# Designing a minibinder for a strand edge of a DUF192 protein

The exposed edge of a beta sheet poses a mixed chemical problem. Its backbone offers hydrogen bonds that water already satisfies, and the side chains around it range from oily to charged. A 66-residue minibinder faced such a site on its target, a DUF192 domain-containing protein.

The target sequence was: MSVFRSRPWQRFAAAFLALVLLQVSAAAQTQTEPLTIAARGASHGFAVEVMRDDEARSRGLMFRRTMAADHGMLFDFEKVAPVAMWMKNTYLSLDMLFIRADGTIARIAADTEPQSTRVIPSGEPVLAVLELNAGTAARLGIKAGDRVQHPLFKPR

The starting binder was: QLLFQSNLSSFVKGFLLNFIIDYKEIKRQNGEVTEEALKELTKEYIEDFKELLPLFEKMQRELDAQ

Co-folded model of the target and the binder:
């Protein structure tokens, strides 16, 4: 049996499959962006996943068991409007920061109850929500009125 | 996680997306969605809808008053 019994298209197909699998692996990596919160004369950096489509925003942190202390999730609603959040299927306890288009924090819902279906409203129109591990806002002194810095927000 | 935004199409879409996310998770865990599991999931979402609709309408009234 010759080493060259395999057809050229089988080697091409194998290379194509390997290339597709490599792209799938790269797409499976969690992509994060830098985000900074200015609070009490200090600056606090996070690596955030940004949710930019309807399914991603609805899923959010559902089913996640852990999140690094310097990580978070930024929900980009694309338009300023009132929004409602909840903790359904969400095992992590979270701080939810409701953020205006200019990057100021409008409201903080701290220490949210895992798996709760209780409605958590923004209270006013917002552009985004930032979810952090519960207790982060208290530990770092982050409060309503503080500024979040990320390309999504346009300071006035 | 996002439950809904303040317009009717976003409310309906958000509700449907949450239902689909739950359906897919049941299938992932169990390999299938039995008729009993589908009935239970549907019942849960009907009850959620009954609670959520008044809250959505309240948000709409507050937005319209601005």
């Amino acid at each position: 049996m010759s080493v060259f019994r395999s057809r050229p298209w089988q080697r091409f197909a194998a290379a194509f499959l390997a290339l597709v699998l490599l792209q799938v692996s790269a797409a499976a990596q969690t992509q994060t962006e830098p985000l900074t919160i200015a609070a009490r004369g200090a600056s606090h950096g996070f690596a955030v996943e940004v949710m930019r489509d309807d399914e991603a925003r609805s899923r959010g942190l559902m089913f996640r068991r852990t999140m690094a202390a310097d990580h978070g999730m930024l929900f980009d609603f694309e338009k300023v409007a009132p929004v409602a959040m909840w903790m359904k299927n969400t095992y992590l306890s979270l701080d939810m920061l409701f953020i205006r288009a200019d990057g100021t924090i409008a409201r903080i819902a701290a220490d949210t109850e895992p798996q709760s279906t209780r409605v958590i409203p923004s209270g006013e129109p917002v552009l985004a929500v930032l979810e952090l591990n519960a207790g982060t806002a208290a530990r770092l002194g982050i409060k309503a009125g503080d500024r979040v810095q990320h390309p999504l927000f346009k300071p006035r | 996680q996002l439950l809904f935004q303040s317009n009717l199409s976003s409310f309906v879409k958000g509700f449907l997306l949450n239902f689909i996310i739950d359906y897919k998770e049941i299938k992932r865990q169990n390999g299938e969605v039995t008729e009993e599991a589908l009935k239970e999931l549907t019942k849960e979402y009907i009850e959620d809808f009954k609670e959520l609709l008044p809250l959505f309408e309240k948000m709409q009234r507050e937005l319209d008053a601005q």

The binder laid a short strand against the target's Ala84 to Trp86. Its first helix lay by the target helix carrying Asp54 and Ser58, and its second reached the target's Lys88, Val119 and Pro82. Each step made substitutions in the best design so far. All structures and binding effects here came from computation, with none measured by experiment.

## The strand and the helix beside it

The first step combined p.Phe4Trp in the binder's strand with p.Leu63Tyr in its second helix, and the result was predicted to bind more tightly. Phe4 had rested against the target's Ala84. The larger indole reached Pro82 and Val83 too, while the backbone hydrogen bond to Ala84 remained. Binder Tyr63, like the leucine, lay against the target's Pro82. Aromatic faces often suit proline rings, so either substitution could have helped. Both were carried forward.

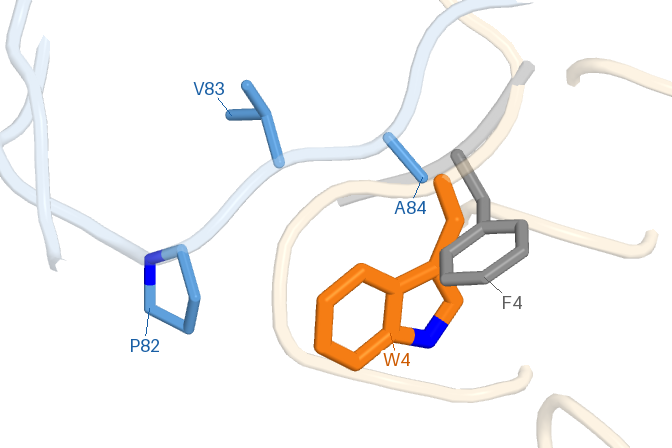
The p.Phe4Trp site, with the old side chain in gray, the new one in orange, and target Pro82, Val83 and Ala84 in blue. Here and below, any dashes link polar atoms that lie close in one sampled model; the description keeps to bonds found in a majority of the models.

Next came p.Gly14Thr and p.Ile21Leu in the first helix, which left predicted binding about the same. Threonine settled against the target's Ser58, which glycine had only grazed. Leucine kept the target's Ser58, Arg59 and Met62 but lost Glu55 and Phe63. A gain may have offset a loss, or neither mattered much. The pair was not kept.

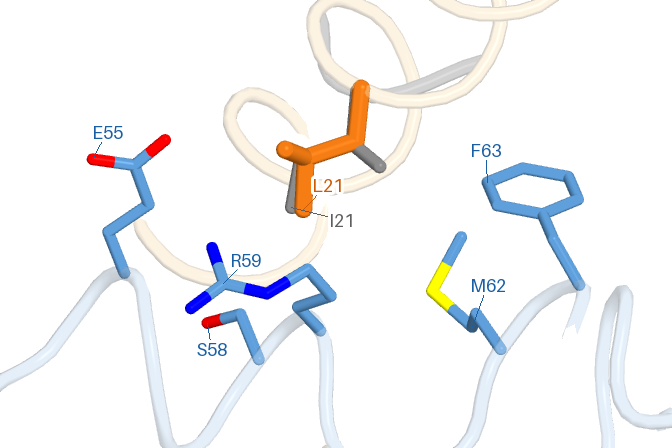
The p.Ile21Leu site, with target Glu55, Ser58, Arg59, Met62 and Phe63.

With p.Trp4Tyr, the binder was predicted to hold about as tightly as before. Tyrosine preserved the backbone bond to the target's Ala84, although its side chain leaned only on Val83. A smaller aromatic ring apparently sufficed, but Trp4 stayed.

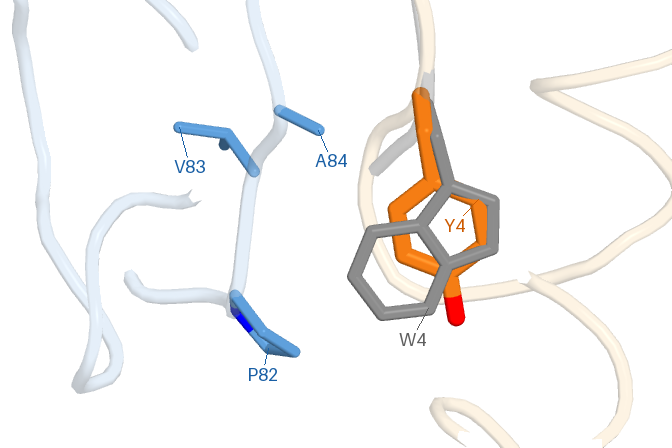
The p.Trp4Tyr substitution beside target Pro82, Val83 and Ala84.

At the same position, p.Trp4Leu gave a design predicted to bind far more weakly. The backbone bond again survived, but leucine touched only the target's Ala84, giving up both Pro82 and Val83. Set beside tyrosine, this suggested that the patch preferred a broad, flat ring to a branched aliphatic chain. Trp4 was retained.

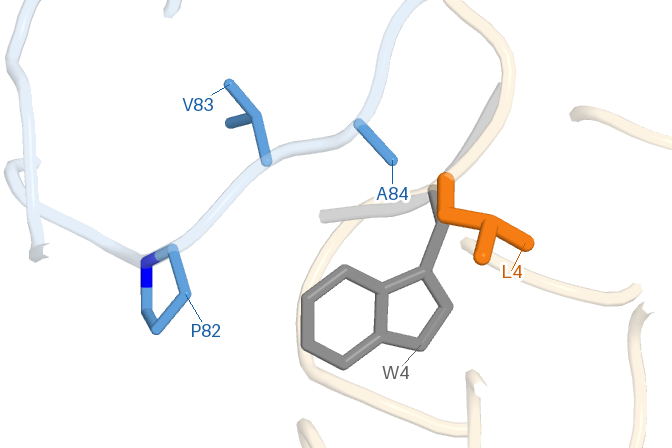
The p.Trp4Leu substitution beside target Pro82, Val83 and Ala84.

## The target-facing sides of the helices

Pairing p.Lys13His in the first helix with p.Tyr63Phe in the second weakened predicted binding. Binder Lys13 had formed a salt bridge with the target's Asp54, whereas the shorter, mostly neutral histidine made a hydrogen bond. Phenylalanine stayed on the target's Pro82 and added Glu124 and Pro125. The lost charge pair was a plausible cause, though the substitutions were not tested separately. Both were dropped.

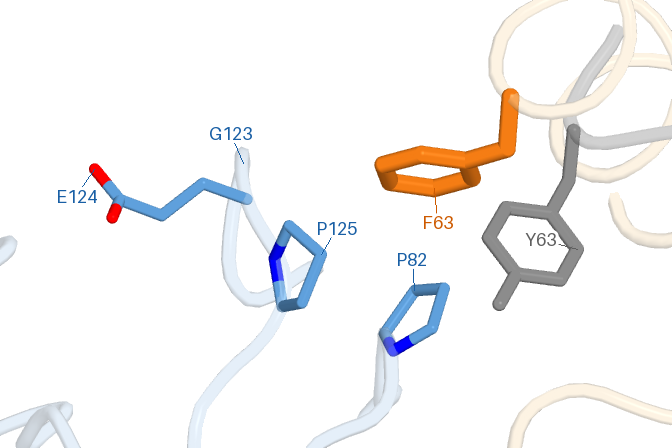
The p.Tyr63Phe site, with target Pro82, Gly123, Glu124 and Pro125.

After p.Glu44Tyr in the second helix, the design was predicted to bind much more weakly. The glutamate had formed a salt bridge with the target's Lys88, while tyrosine merely brushed Lys88 and Thr117. The ring seemingly gave up a charge attraction without finding a surface to cover in return, and Glu44 stayed.

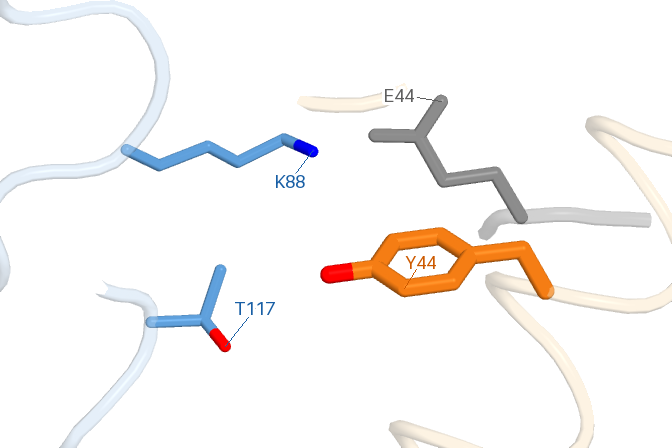
The p.Glu44Tyr substitution near target Lys88 and Thr117.

The substitution p.Gly14Ser in the first helix tightened predicted binding. Serine, like glycine, hardly reached the target's Ser58, so the contacts did not explain the gain. Replacing a flexible glycine may have steadied the helix. Threonine might have done likewise, but its effect had been entangled with that of p.Ile21Leu. Ser14 joined the best design so far.

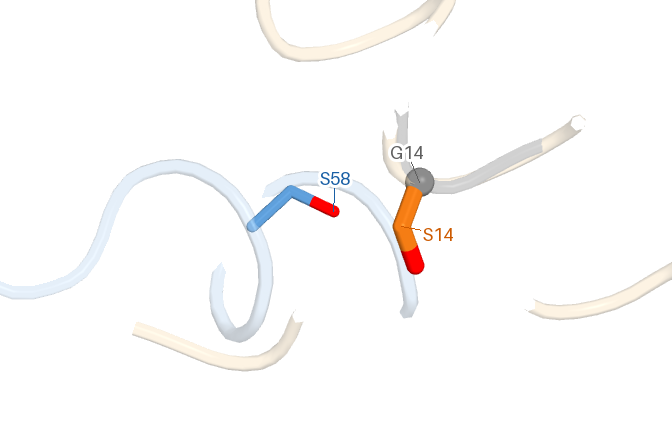
The p.Gly14Ser site near target Ser58, with the old binder laid onto the new pose.

## Around the target's Trp86 and Lys88

A design carrying p.Gln1Trp at the strand's tip and p.Tyr45Trp in the second helix was predicted to bind far more weakly. Binder Trp1 added packing against the target's Arg59, Phe75 and Lys88 but lost glutamine's hydrogen bond to Thr90. Binder Tyr45 had lain against the target's Lys88, whereas Trp45 found no lasting partner. The binder's Glu44 salt bridge also disappeared, as did its Asn18 contact with target Trp86. Added bulk may have disrupted these polar pairings, and neither substitution was kept.

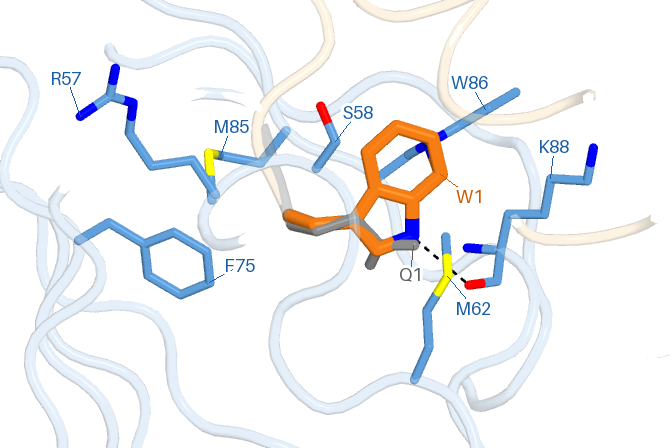
The p.Gln1Trp site among target Arg57, Ser58, Met62, Phe75, Met85, Trp86 and Lys88.

In the first helix, p.Asn18Tyr led to weaker predicted binding. Asparagine had touched the target's Trp86. Tyrosine hydrogen-bonded to that residue and also reached Ser58 and Met62, but binder Gln1 lost its packing against target Trp86, and binder Ile21 lost target Met62. The ring perhaps crowded its neighbors, and it was set aside.

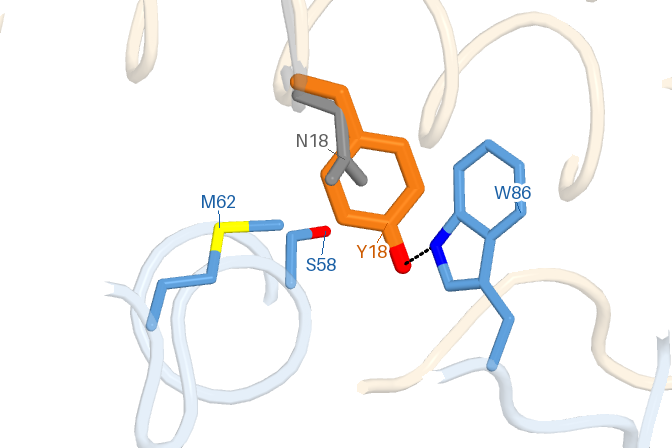
The p.Asn18Tyr substitution with target Ser58, Met62 and Trp86.

Together, p.Ile21Val and p.Tyr45His were predicted to make the binder hold much more weakly. The shorter valine kept the target's Arg59 and Phe63 but no longer reached Ser58 or Met62. Histidine replaced tyrosine's packing against the target's Lys88 with a hydrogen bond. Both substitutions reduced nonpolar contact, so either could have been responsible, and neither went forward.

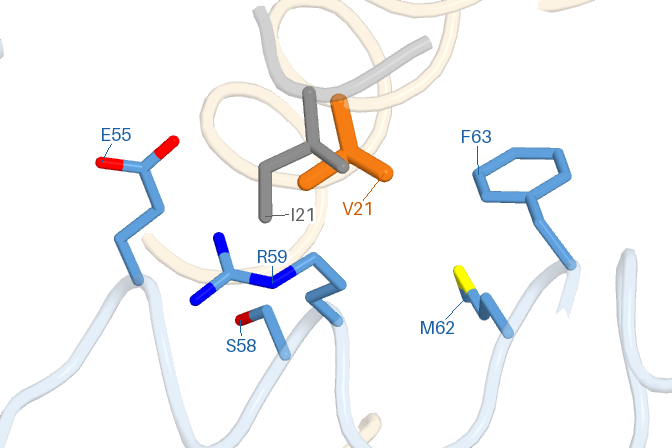
The p.Ile21Val site, with target Glu55, Ser58, Arg59, Met62 and Phe63.

The next step joined p.Ser6Gly, in the loop after the strand, with p.Asn18Ala, and this design was predicted to bind more tightly. Glycine kept the backbone hydrogen bond to the target's Pro82 while losing serine's packing there. Alanine only skimmed the target's Met62 and Trp86, where asparagine had rested on Trp86. Binder Gln1 shifted toward target Gly60 and Leu61, but it had also done so in variants that fared poorly, so the contacts offered no clear explanation. Glycine may have eased the turn, or alanine may have favored the helix without crowding. Both were carried forward.

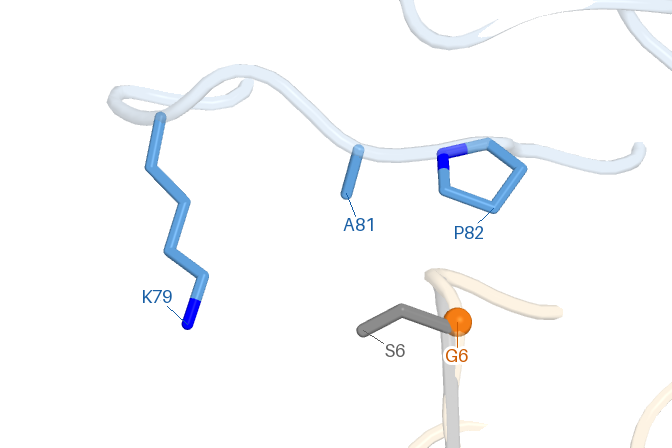
The p.Ser6Gly substitution near target Lys79, Ala81 and Pro82.

Predicted binding became weaker with p.Asp48His and p.Phe56Trp, both in the second helix. Histidine traded aspartate's salt bridge to the target's Lys88 for a hydrogen bond and packing against Lys88 and Thr117, although binder Asp22 gained a bridge to that lysine. Binder Phe56 had covered the target's Ala84 and Val119, whereas tryptophan made no consistent contact. Either loss could have mattered, and the pair was discarded.

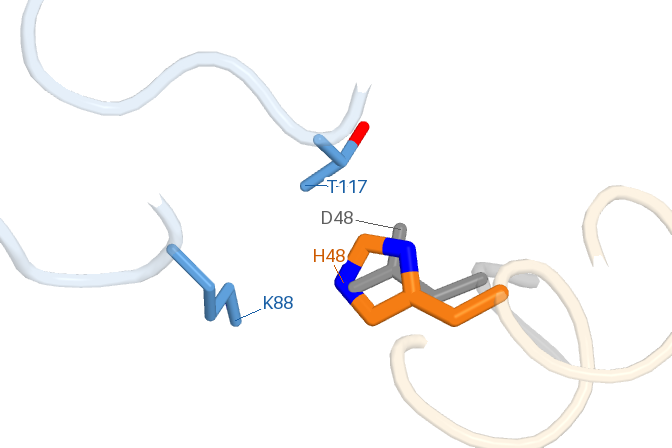
The p.Asp48His substitution near target Lys88 and Thr117.

## The rim of the interface and the strand pairing

In the binder's loop, p.Gln5Asn made little difference to predicted binding. Glutamine had hydrogen-bonded to the backbone of the target's Phe77 and touched Phe77 and Val83. The shorter asparagine only grazed the target's Lys79, Ala81, Pro82 and Val83. Those glutamine contacts apparently contributed little, though Gln5 remained.

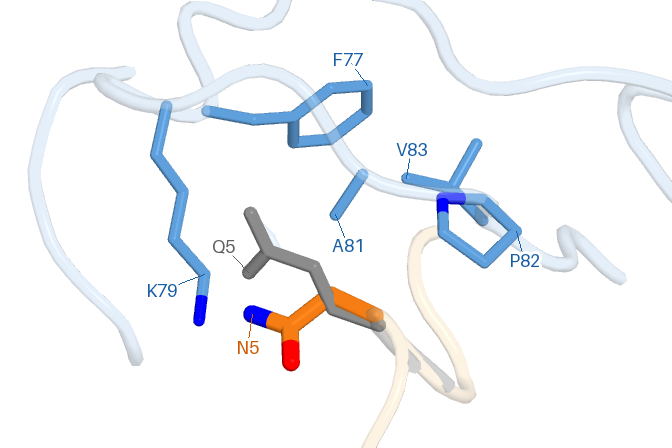
The p.Gln5Asn site, with target Phe77, Lys79, Ala81, Pro82 and Val83.

With p.Leu17Ile and p.Leu52Lys, one in each helix, predicted binding was essentially unchanged. Isoleucine met the same target residues as leucine: Asp54, Glu55 and Ser58. Lysine kept the contact with target Trp86, added Thr117 and Val119, and hydrogen-bonded to the Thr117 backbone. Meanwhile, binder Asp48 lost its bridge to target Lys88, and binder Tyr45 its bond to target Asn89. Gains and losses may have balanced, and neither substitution was adopted.

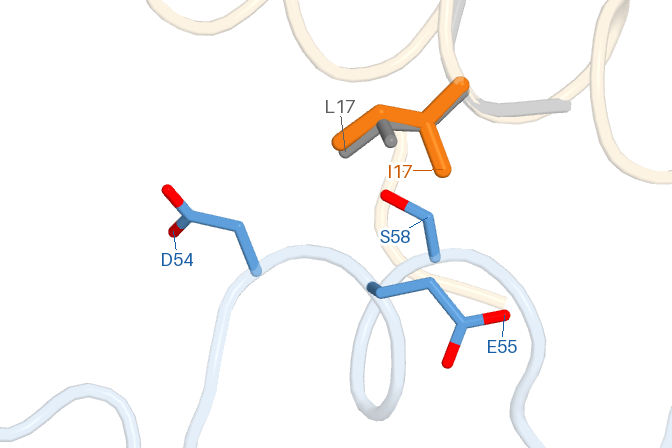
The p.Leu17Ile substitution against target Asp54, Glu55 and Ser58.

Combining p.Trp4Tyr with p.Leu17Tyr gave about the same predicted affinity. Binder Tyr4 lay against the target's Pro82 and Val83 and kept the backbone bond to Ala84, though not tryptophan's packing there. Binder Tyr17 covered the same target residues as leucine. Position 4 again seemed to accept either ring, and position 17 looked tolerant. The best design so far stood.

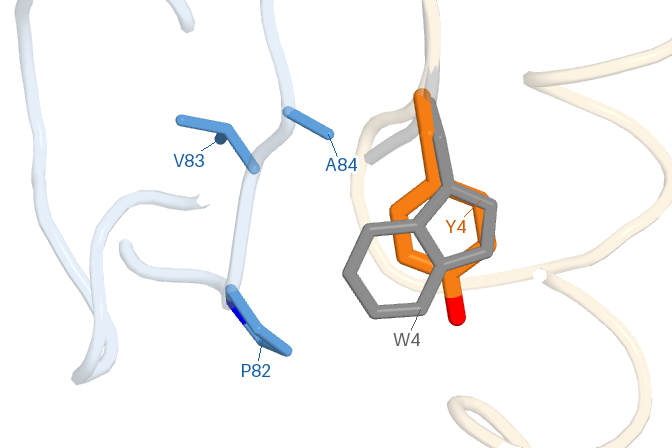
The p.Trp4Tyr site, with target Pro82, Val83 and Ala84.

The charge reversal p.Glu51Lys in the second helix left predicted binding much as it was. Glutamate had no stable partner on the target, and lysine only brushed the target's Thr117. The position probably lay too far out for its charge to matter, and Glu51 stayed.

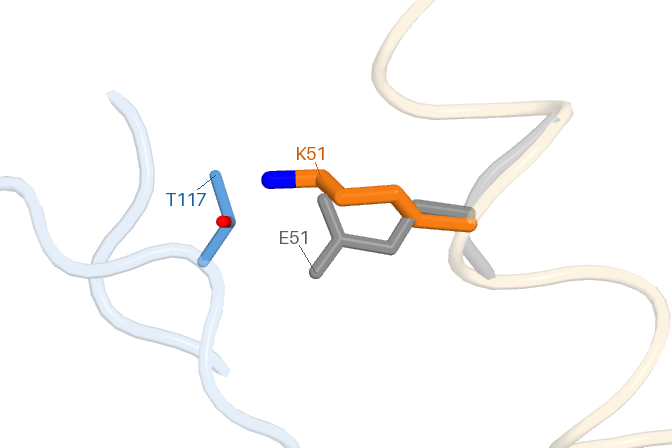
The p.Glu51Lys substitution near target Thr117.

When p.Leu3Ala in the strand accompanied p.Phe56Asn in the second helix, the design was predicted to bind far more weakly. Alanine kept leucine's backbone bond to the target's Ala84 and still touched Trp86, with a smaller side chain. Asparagine lost phenylalanine's hold on the target's Ala84 and Val119. Removing hydrophobic bulk beside the paired strands was a likely cause, though each substitution's share was unknown. Neither was kept.

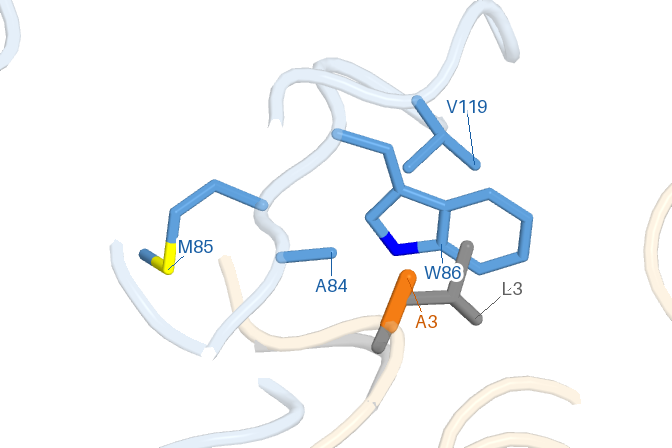
The p.Leu3Ala site, with target Ala84, Met85, Trp86 and Val119.

## The whole interface

The best design overall carried p.Phe4Trp, p.Ser6Gly, p.Gly14Ser, p.Asn18Ala and p.Leu63Tyr. It was predicted to bind far more tightly than the start, and its interface was modelled with confidence.

Its sequence was: QLLWQGNLSSFVKSFLLAFIIDYKEIKRQNGEVTEEALKELTKEYIEDFKELLPLFEKMQREYDAQ

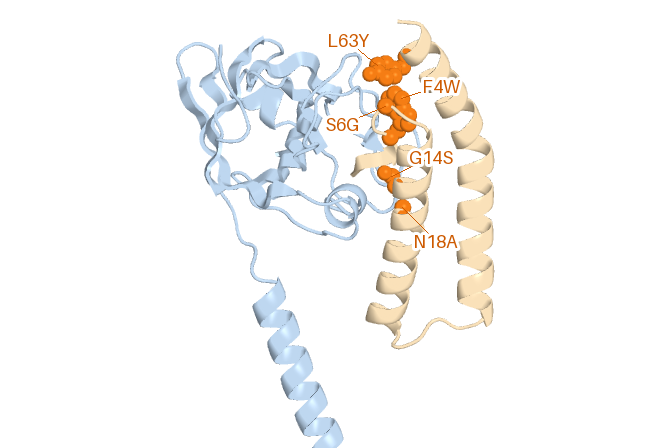
The whole final complex, with the target in pale blue, the binder in pale orange, and side chains that differ from the start as orange spheres.

The predictions favored a binder whose strand and adjoining loop made backbone hydrogen bonds to the target's Arg57, Pro82, Ala84 and Trp86, with tryptophan or tyrosine at binder position 4. Around the target's Lys88, they favored the binder's acidic Glu44 and, less certainly, Tyr45 and Asp48. Evidence from paired substitutions also supported the binder's polar Gln1, its positive Lys13 opposite target Asp54, and its hydrophobic Leu3, Ile21 and Phe56. Small residues suited other binder positions: serine at 14, and glycine at 6 together with alanine at 18.

The predictions argued against leucine at binder position 4, tyrosine at 18 or 44, and combinations that enlarged positions 1 and 45 or stripped hydrophobic bulk from 3 and 56. They favored side chains matched to the local space and charge over those that simply touched more of the target.